Interface substitutions in a nanobody designed against a Sutterella parvirubra MerR-family regulator

The starting design was a 121-residue nanobody (VHH), modelled against a MerR-family transcriptional regulator from Sutterella parvirubra, or possibly one domain of it. All structures and binding outcomes were computed, not measured. Numbering is sequential along each chain.

Target: MKPNDRTDAMRIRELADRTGHTPETIRYYEKVGLLNPAVRELGNNYRQYGAEHVARLAFIRRCRSLDMALDEIRTLLTALAEDGEGCCADPAHAAHAPHAPHQAAEAAHALVAKHLAEVDRRIEDLLALKGDLEAVAHRCGGDHEGHPCGILEELRSPK

Starting binder: EVQLVESGGGLVQPGGSLRLSCAASGRTFSSYDMGWFRQAPGKGRELVASIERNGGISYYPDSVEGRFTISRDNAKRMVYLQMNSLRAEDTAVYYCAAQGRYFDPFDAAYWGQGTQVTVSS

Predicted starting complex, target first:
Amino acid sequence: MKPNDRTDAMRIRELADRTGHTPETIRYYEKVGLLNPAVRELGNNYRQYGAEHVARLAFIRRCRSLDMALDEIRTLLTALAEDGEGCCADPAHAAHAPHAPHQAAEAAHALVAKHLAEVDRRIEDLLALKGDLEAVAHRCGGDHEGHPCGILEELRSPK
Amino acid sequence: EVQLVESGGGLVQPGGSLRLSCAASGRTFSSYDMGWFRQAPGKGRELVASIERNGGISYYPDSVEGRFTISRDNAKRMVYLQMNSLRAEDTAVYYCAAQGRYFDPFDAAYWGQGTQVTVSS
Repeated sequence: MKPNDRTDAMRIRELADRTGHTPETIRYYEKVGLLNPAVRELGNNYRQYGAEHVARLAFIRRCRSLDMALDEIRTLLTALAEDGEGCCADPAHAAHAPHAPHQAAEAAHALVAKHLAEVDRRIEDLLALKGDLEAVAHRCGGDHEGHPCGILEELRSPK
Repeated sequence: EVQLVESGGGLVQPGGSLRLSCAASGRTFSSYDMGWFRQAPGKGRELVASIERNGGISYYPDSVEGRFTISRDNAKRMVYLQMNSLRAEDTAVYYCAAQGRYFDPFDAAYWGQGTQVTVSS
């Protein structure tokens, strides 16, 4: 009987299927440091992945769904690792310190605030475009039974 | 949306260098991750470099790592590919590409027309 628990080890194809990524994207994340490297099997050089890779890819997918850039995701992942190391191991010291900064939480708040500000700016731009279109639409003035279309006249205007 | 125009291709001897440029037009250039792809005759397109929108992370496959360098200048709306130590197998049409919202370095939303690079003695 083999001691290896094969339910935790998987190859790149299975990881891709379970996580909704392509194998090429998984290798990309490995190469750029967002995903821990796989252990290679002896004899056939196949990559082996575990549950930590599934969890990491799910985290990356959620961050990407919020339109985060890869370096922003790396910032969160670094902060999560540093939070796991703990900045204060002494319970007496920890009770006296201000809240040890939860670096991942602080980084996430900063990134969300940045993206909200960017979304607000885009909404402002779209509202301006809507106003421009409303002004152009107002040039038709009403019923087109009289023929002149102010929209077409505005669009045909040389200036 | 964005339009992309490559330049800087040409004929070069093995071991030589070329610098490709990609000029982008459109107001959302800085919102896209960018990549360089190449396609040799009879082969599919291959990603050879990518750079995220803020310039923080670059990617290279093993075949070009250490020889190619991607960079971007968002103020000038330019993407560059510095190619050093060129080999005959680097001969291909090189394409600049803008990648989609859910970054996948192997899918692109917009492509340039391509520029030919030929490495021949």

The binder engaged mainly through CDR2 and CDR3. CDR2 lay against the target's Tyr28, Lys31, Val32 and the stretch from Asp67 to Arg74, while CDR3 reached Glu24, Thr25, Tyr28, Arg64, Ser65 and Asp67. Framework residues Asp62 and Glu65 formed salt bridges with target Lys31, as CDR1 Asp33 did with target Arg64. Each variant was built on, and compared with, the best design so far, called the template.

1. G56H/P105A was a probable wash in predicted binding. In CDR2, Gly56 had only grazed target Asp71, whereas histidine hydrogen-bonded to it. In CDR3, alanine kept the proline's contact with target Tyr28 and added a backbone hydrogen bond to Thr25. The extra bonds brought no evident benefit, and the template was unchanged.

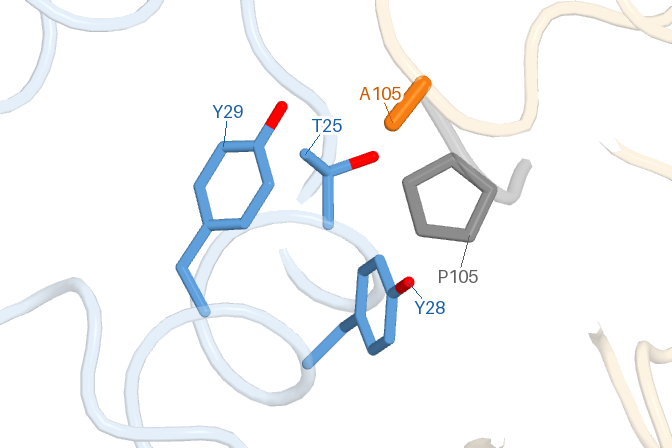
P105A beside target Thr25, Tyr28 and Tyr29, with the old binder laid onto the new pose (old side chain gray, new orange, target blue). In every panel, a dashed line is a polar contact in that particular model; the description keeps to bonds found in a majority of the models.

2. Predicted binding for R53Y/N54R was worse than the template's. In CDR2, Arg53 had formed a salt bridge with target Asp67, and Asn54 a hydrogen bond with Asp71. The variant could not be placed reliably and was dropped. Losing the charge at 53 or adding bulk at 54 may have been responsible.

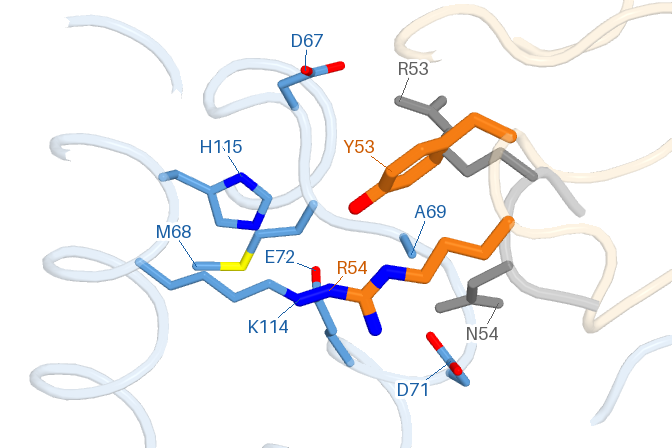
R53Y/N54R near target Asp67, Ala69, Asp71 and Glu72.

3. Introduced into the template, Y102S/D104N produced a predicted gain in binding. In CDR3, Tyr102 had rested against target Ser65, while serine found no lasting partner. Asn104 merely brushed target Thr25, to which the aspartate had hydrogen-bonded. Binder Glu52 reached Ala69 and escaped the like charge of Asp71, but hydrogen bonds from binder Asn54 and Tyr60 disappeared. Relieved repulsion may have helped, although these contacts did not clearly explain the gain. This variant became the template.

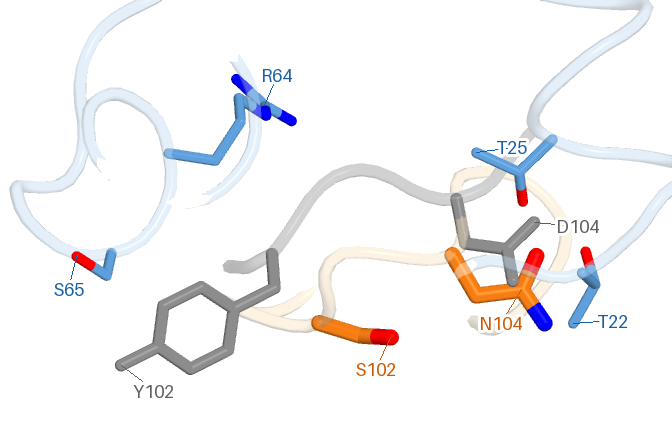
Y102S/D104N with target Thr22, Thr25, Arg64 and Ser65.

4. The computed call for R27P/S30R was no change. In CDR1, a glancing contact between Arg27 and target Asp125 gave way to an equally faint one between proline and Leu129. Ser30 had no regular partner, and arginine there approached the like charge of target Arg121. Both positions seemed peripheral, and neither swap was kept.

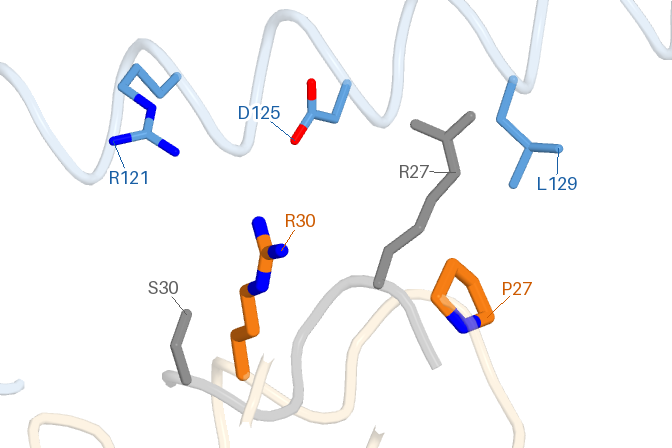
R27P/S30R near target Arg121, Asp125 and Leu129.

5. Modelled binding after Y59I/F106L was far worse than that of the template. CDR2 Tyr59 had lain across target Tyr28, Lys31 and Val32, and CDR3 Phe106 against Glu24 and Tyr28. Removing both rings may have left this helical face poorly covered, but no dependable pose emerged to show it. The pair was discarded.

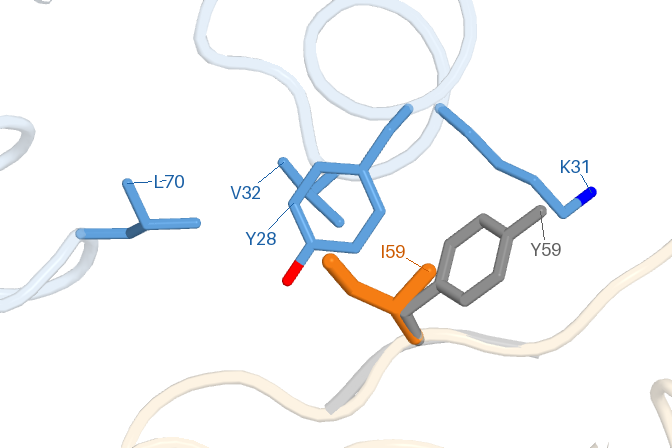
Y59I with target Tyr28, Lys31, Val32 and Leu70, the variant laid onto the earlier design's pose.

6. In the model, F103M/P105L appeared to leave the binder worse at binding. In CDR3, Phe103 had leaned on target Arg64 and Pro105 on Tyr28. The variant's placement was uncertain, and it was set aside. Since alanine had been tolerated at 105, leucine's bulk was a likelier problem than loss of the proline ring, though methionine could also have contributed.

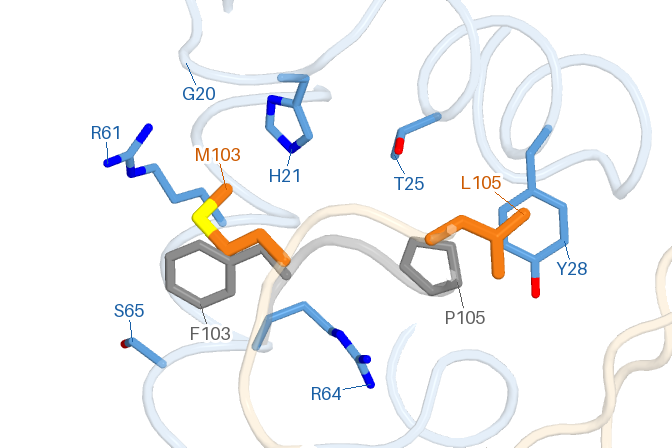
F103M/P105L near target Thr25, Tyr28, Arg61 and Arg64.

7. E52K/F106L was a probable large impairment of predicted binding. CDR2 Glu52 had touched target Ala69 and Leu70 and hydrogen-bonded to the backbone of Leu70 and Asp71. Lysine cannot accept such bonds, and leucine again removed the CDR3 ring beside target Glu24 and Tyr28. No convincing complex formed, and the template stood. F106L was common to this variant and variant 5, making it suspect, but it was never tested alone.

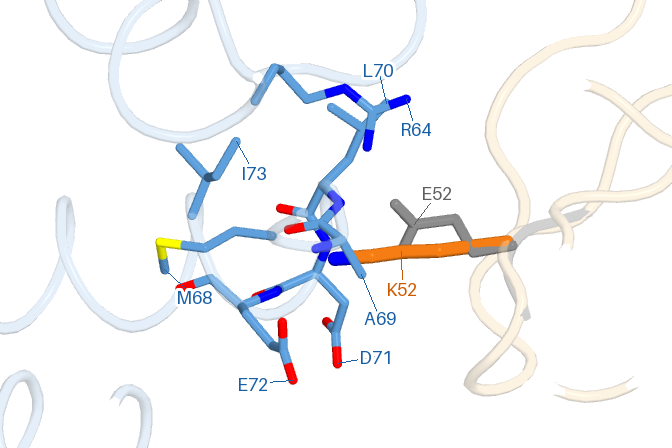
E52K near target Ala69, Leu70 and Asp71, the variant laid onto the earlier design's pose.

8. R101W/N104Y was expected to bind less well than the template. In this template, CDR3 Arg101 sat near the like charge of target Arg122, and Asn104 only skimmed Thr25, so the old contacts offered little explanation. The two large aromatics may have crowded the loop. The variant had no well-defined pose and was not retained.

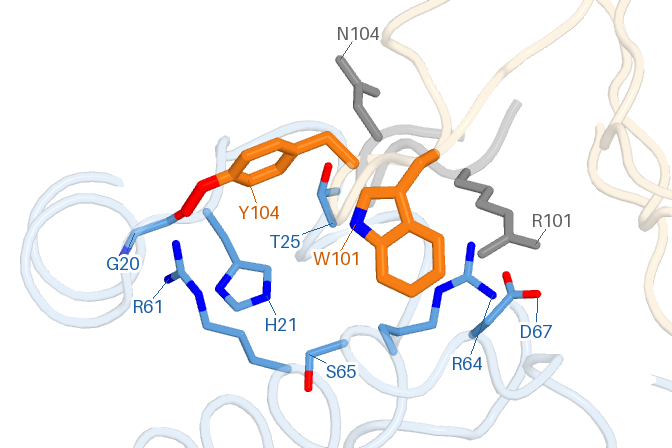
R101W/N104Y near target Thr25, Arg61, Arg64 and Asp67.

9. Added to the template, E52W/S102G produced a large predicted gain, and the pose shifted. In place of the glutamate's backbone bonds, CDR2 Trp52 hydrogen-bonded to target Tyr28 and nestled among Val32, Leu34, Leu70, Asp71 and Arg74. In CDR3, where serine had been idle, Gly102 made a backbone hydrogen bond to target Arg64. Binder Arg53 left the like charge of Arg64 and gained salt bridges with Asp71 and Glu72, and binder Tyr60 regained its backbone bond to Lys31. Binder Asp33 lost its bridge to Arg64, and Ile57 its contact with Leu70. The indole plausibly filled a largely nonpolar patch while glycine let CDR3 approach closely, but their shares could not be separated. Both swaps entered the template.

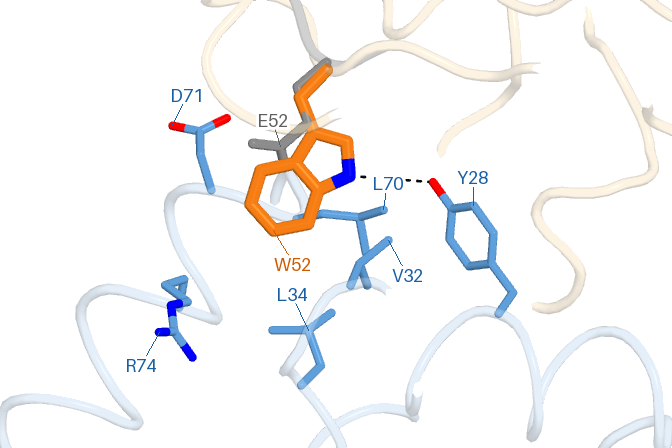
E52W among target Tyr28, Val32, Leu34, Leu70, Asp71 and Arg74, with the old binder laid onto the new pose.

10. The predicted result for Y59E/N104D was a loss. In CDR2, Glu59 still touched target Lys31 and Val32 and added a salt bridge with Lys31, but gave up the tyrosine's contact with Tyr28. CDR3 position 104 hydrogen-bonded to target Thr25 as either residue, and binder Arg101 lost touch with Ala69. Another acid at the already paired Lys31 may have been a poor trade for the ring. Neither swap was adopted.

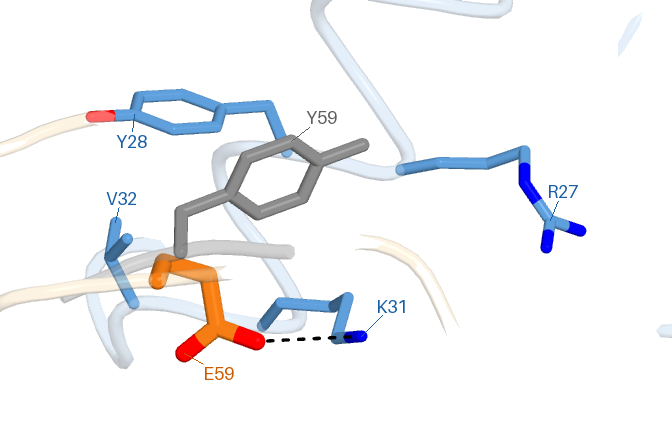
Y59E with target Arg27, Tyr28, Lys31 and Val32.

11. Computed binding after I57F/F103Q was on par with the template's. At CDR2 position 57, contact moved from target Val32 to Arg74. In CDR3, glutamine stayed against target Arg61, as phenylalanine had, and hydrogen-bonded to its backbone. Binder Asn54 came to touch Asp71, while Arg101 lost its salt bridge with Asp67. Gains and losses apparently balanced, and the template remained.

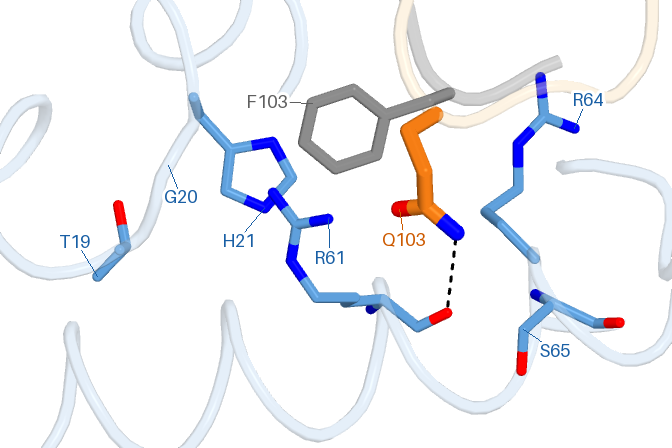
F103Q near target Gly20, His21, Arg61 and Arg64.

12. As modelled, Q99L/F106I appeared to leave the binder better at binding. CDR3 position 99 made no persistent target contact before or after. Ile106 met target Glu24 and Tyr28 just as phenylalanine had, and binder Pro105 newly reached Leu70. A subtle resettling of the loop may explain the gain, which could not be assigned to either swap. An aromatic ring at 106 was evidently dispensable. The pair was carried forward.

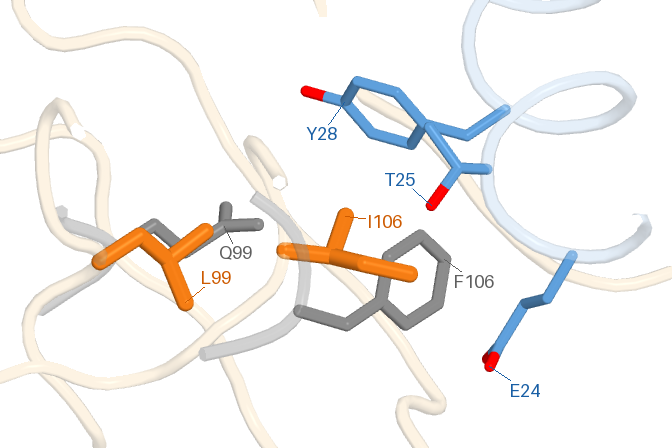
Q99L/F106I with target Glu24, Thr25 and Tyr28.

13. S50Y/Y59F was a probable impairment of modelled binding. In CDR2, Tyr50 pressed against target Tyr28, which serine had scarcely reached, and Phe59 kept the tyrosine's contacts with Tyr28, Lys31 and Val32. The contacts did not account for the loss, though crowding at 50 or the missing hydroxyl at 59 might. The variant was dropped.

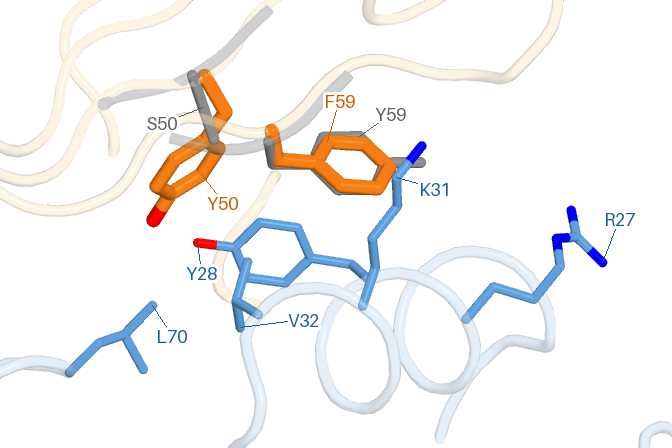
S50Y/Y59F near target Tyr28, Lys31, Val32 and Leu70.

14. Predicted binding for D33K/F103I was far below the template's. CDR1 Asp33 had sat near target Asp71, so reversing its charge looked attractive, while CDR3 Phe103 had covered target Gly20, His21 and Arg61. The variant could not be positioned with confidence and was discarded. Lysine may have been repelled by target Arg64, or the β-branched isoleucine may have fitted poorly where glutamine had been accepted.

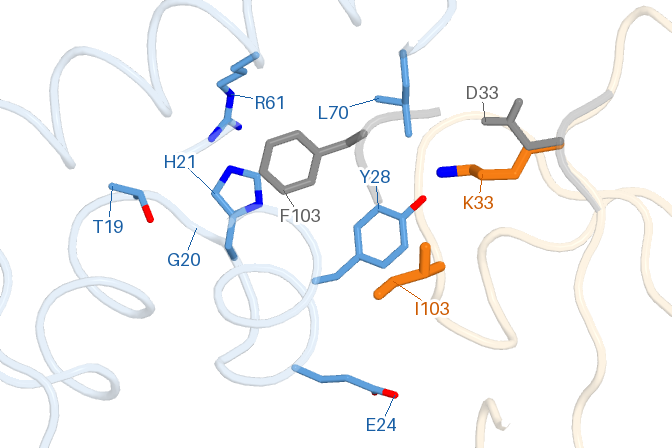
D33K/F103I near target Gly20, His21, Tyr28 and Arg61, the variant laid onto the earlier design's pose.

15. Placed in the template, R101F/N104Q produced a large predicted loss. In CDR3, Arg101 had held target Asp67 through a salt bridge and a hydrogen bond to its backbone, neither available to a phenylalanine side chain. Asn104 had hydrogen-bonded to target Thr25, and glutamine may have been too long. No trustworthy pose resulted, and the template was retained.

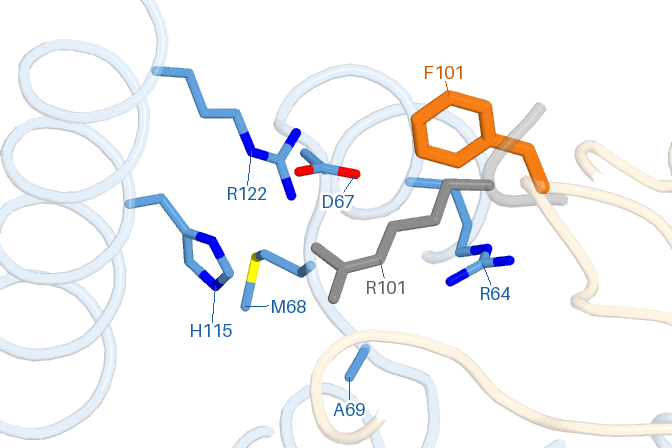
R101F near target Arg64, Asp67, Met68 and Ala69.

The best design was variant 12, carrying E52W/Q99L/Y102G/D104N/F106I relative to the start. Its interface was modelled with confidence, and its predicted binding was far better than the starting design's.

Final binder: EVQLVESGGGLVQPGGSLRLSCAASGRTFSSYDMGWFRQAPGKGRELVASIWRNGGISYYPDSVEGRFTISRDNAKRMVYLQMNSLRAEDTAVYYCAALGRGFNPIDAAYWGQGTQVTVSS

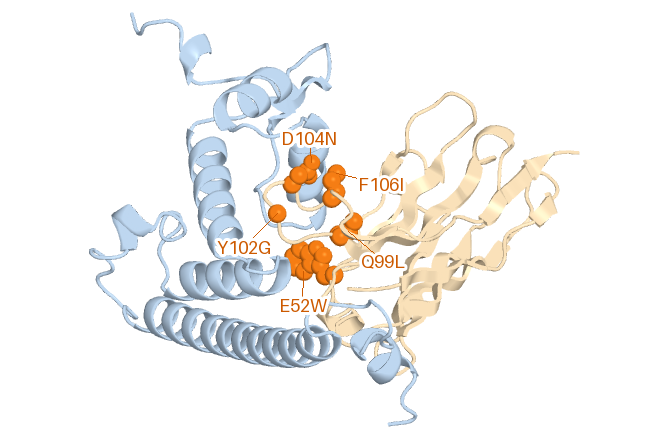
The final complex, with the target pale blue, the binder pale orange and side chains differing from the start as orange spheres.

The predictions favored a binder that covered the target's Tyr28, Val32 and Leu70 surface with tryptophan at 52, tyrosine at 59, a compact residue at 105 and isoleucine at 106. Around this core, they favored complementary charges: Arg53 toward target Asp71 and Glu72, Arg101 toward Asp67, and framework Asp62 and Glu65 toward Lys31. In CDR3, the preferred arrangement had glycine at 102 with its backbone bonded to target Arg64, phenylalanine or possibly glutamine at 103 against Arg61, and a short polar side chain at 104, best asparagine, beside Thr25.

Replacing Tyr59, putting aromatics at 101, lengthening 104, or placing leucine at 105 or 106 or lysine at 33 or 52 each accompanied predicted losses. Because all swaps were paired, these cautions and preferences remained inferences about the individual residues.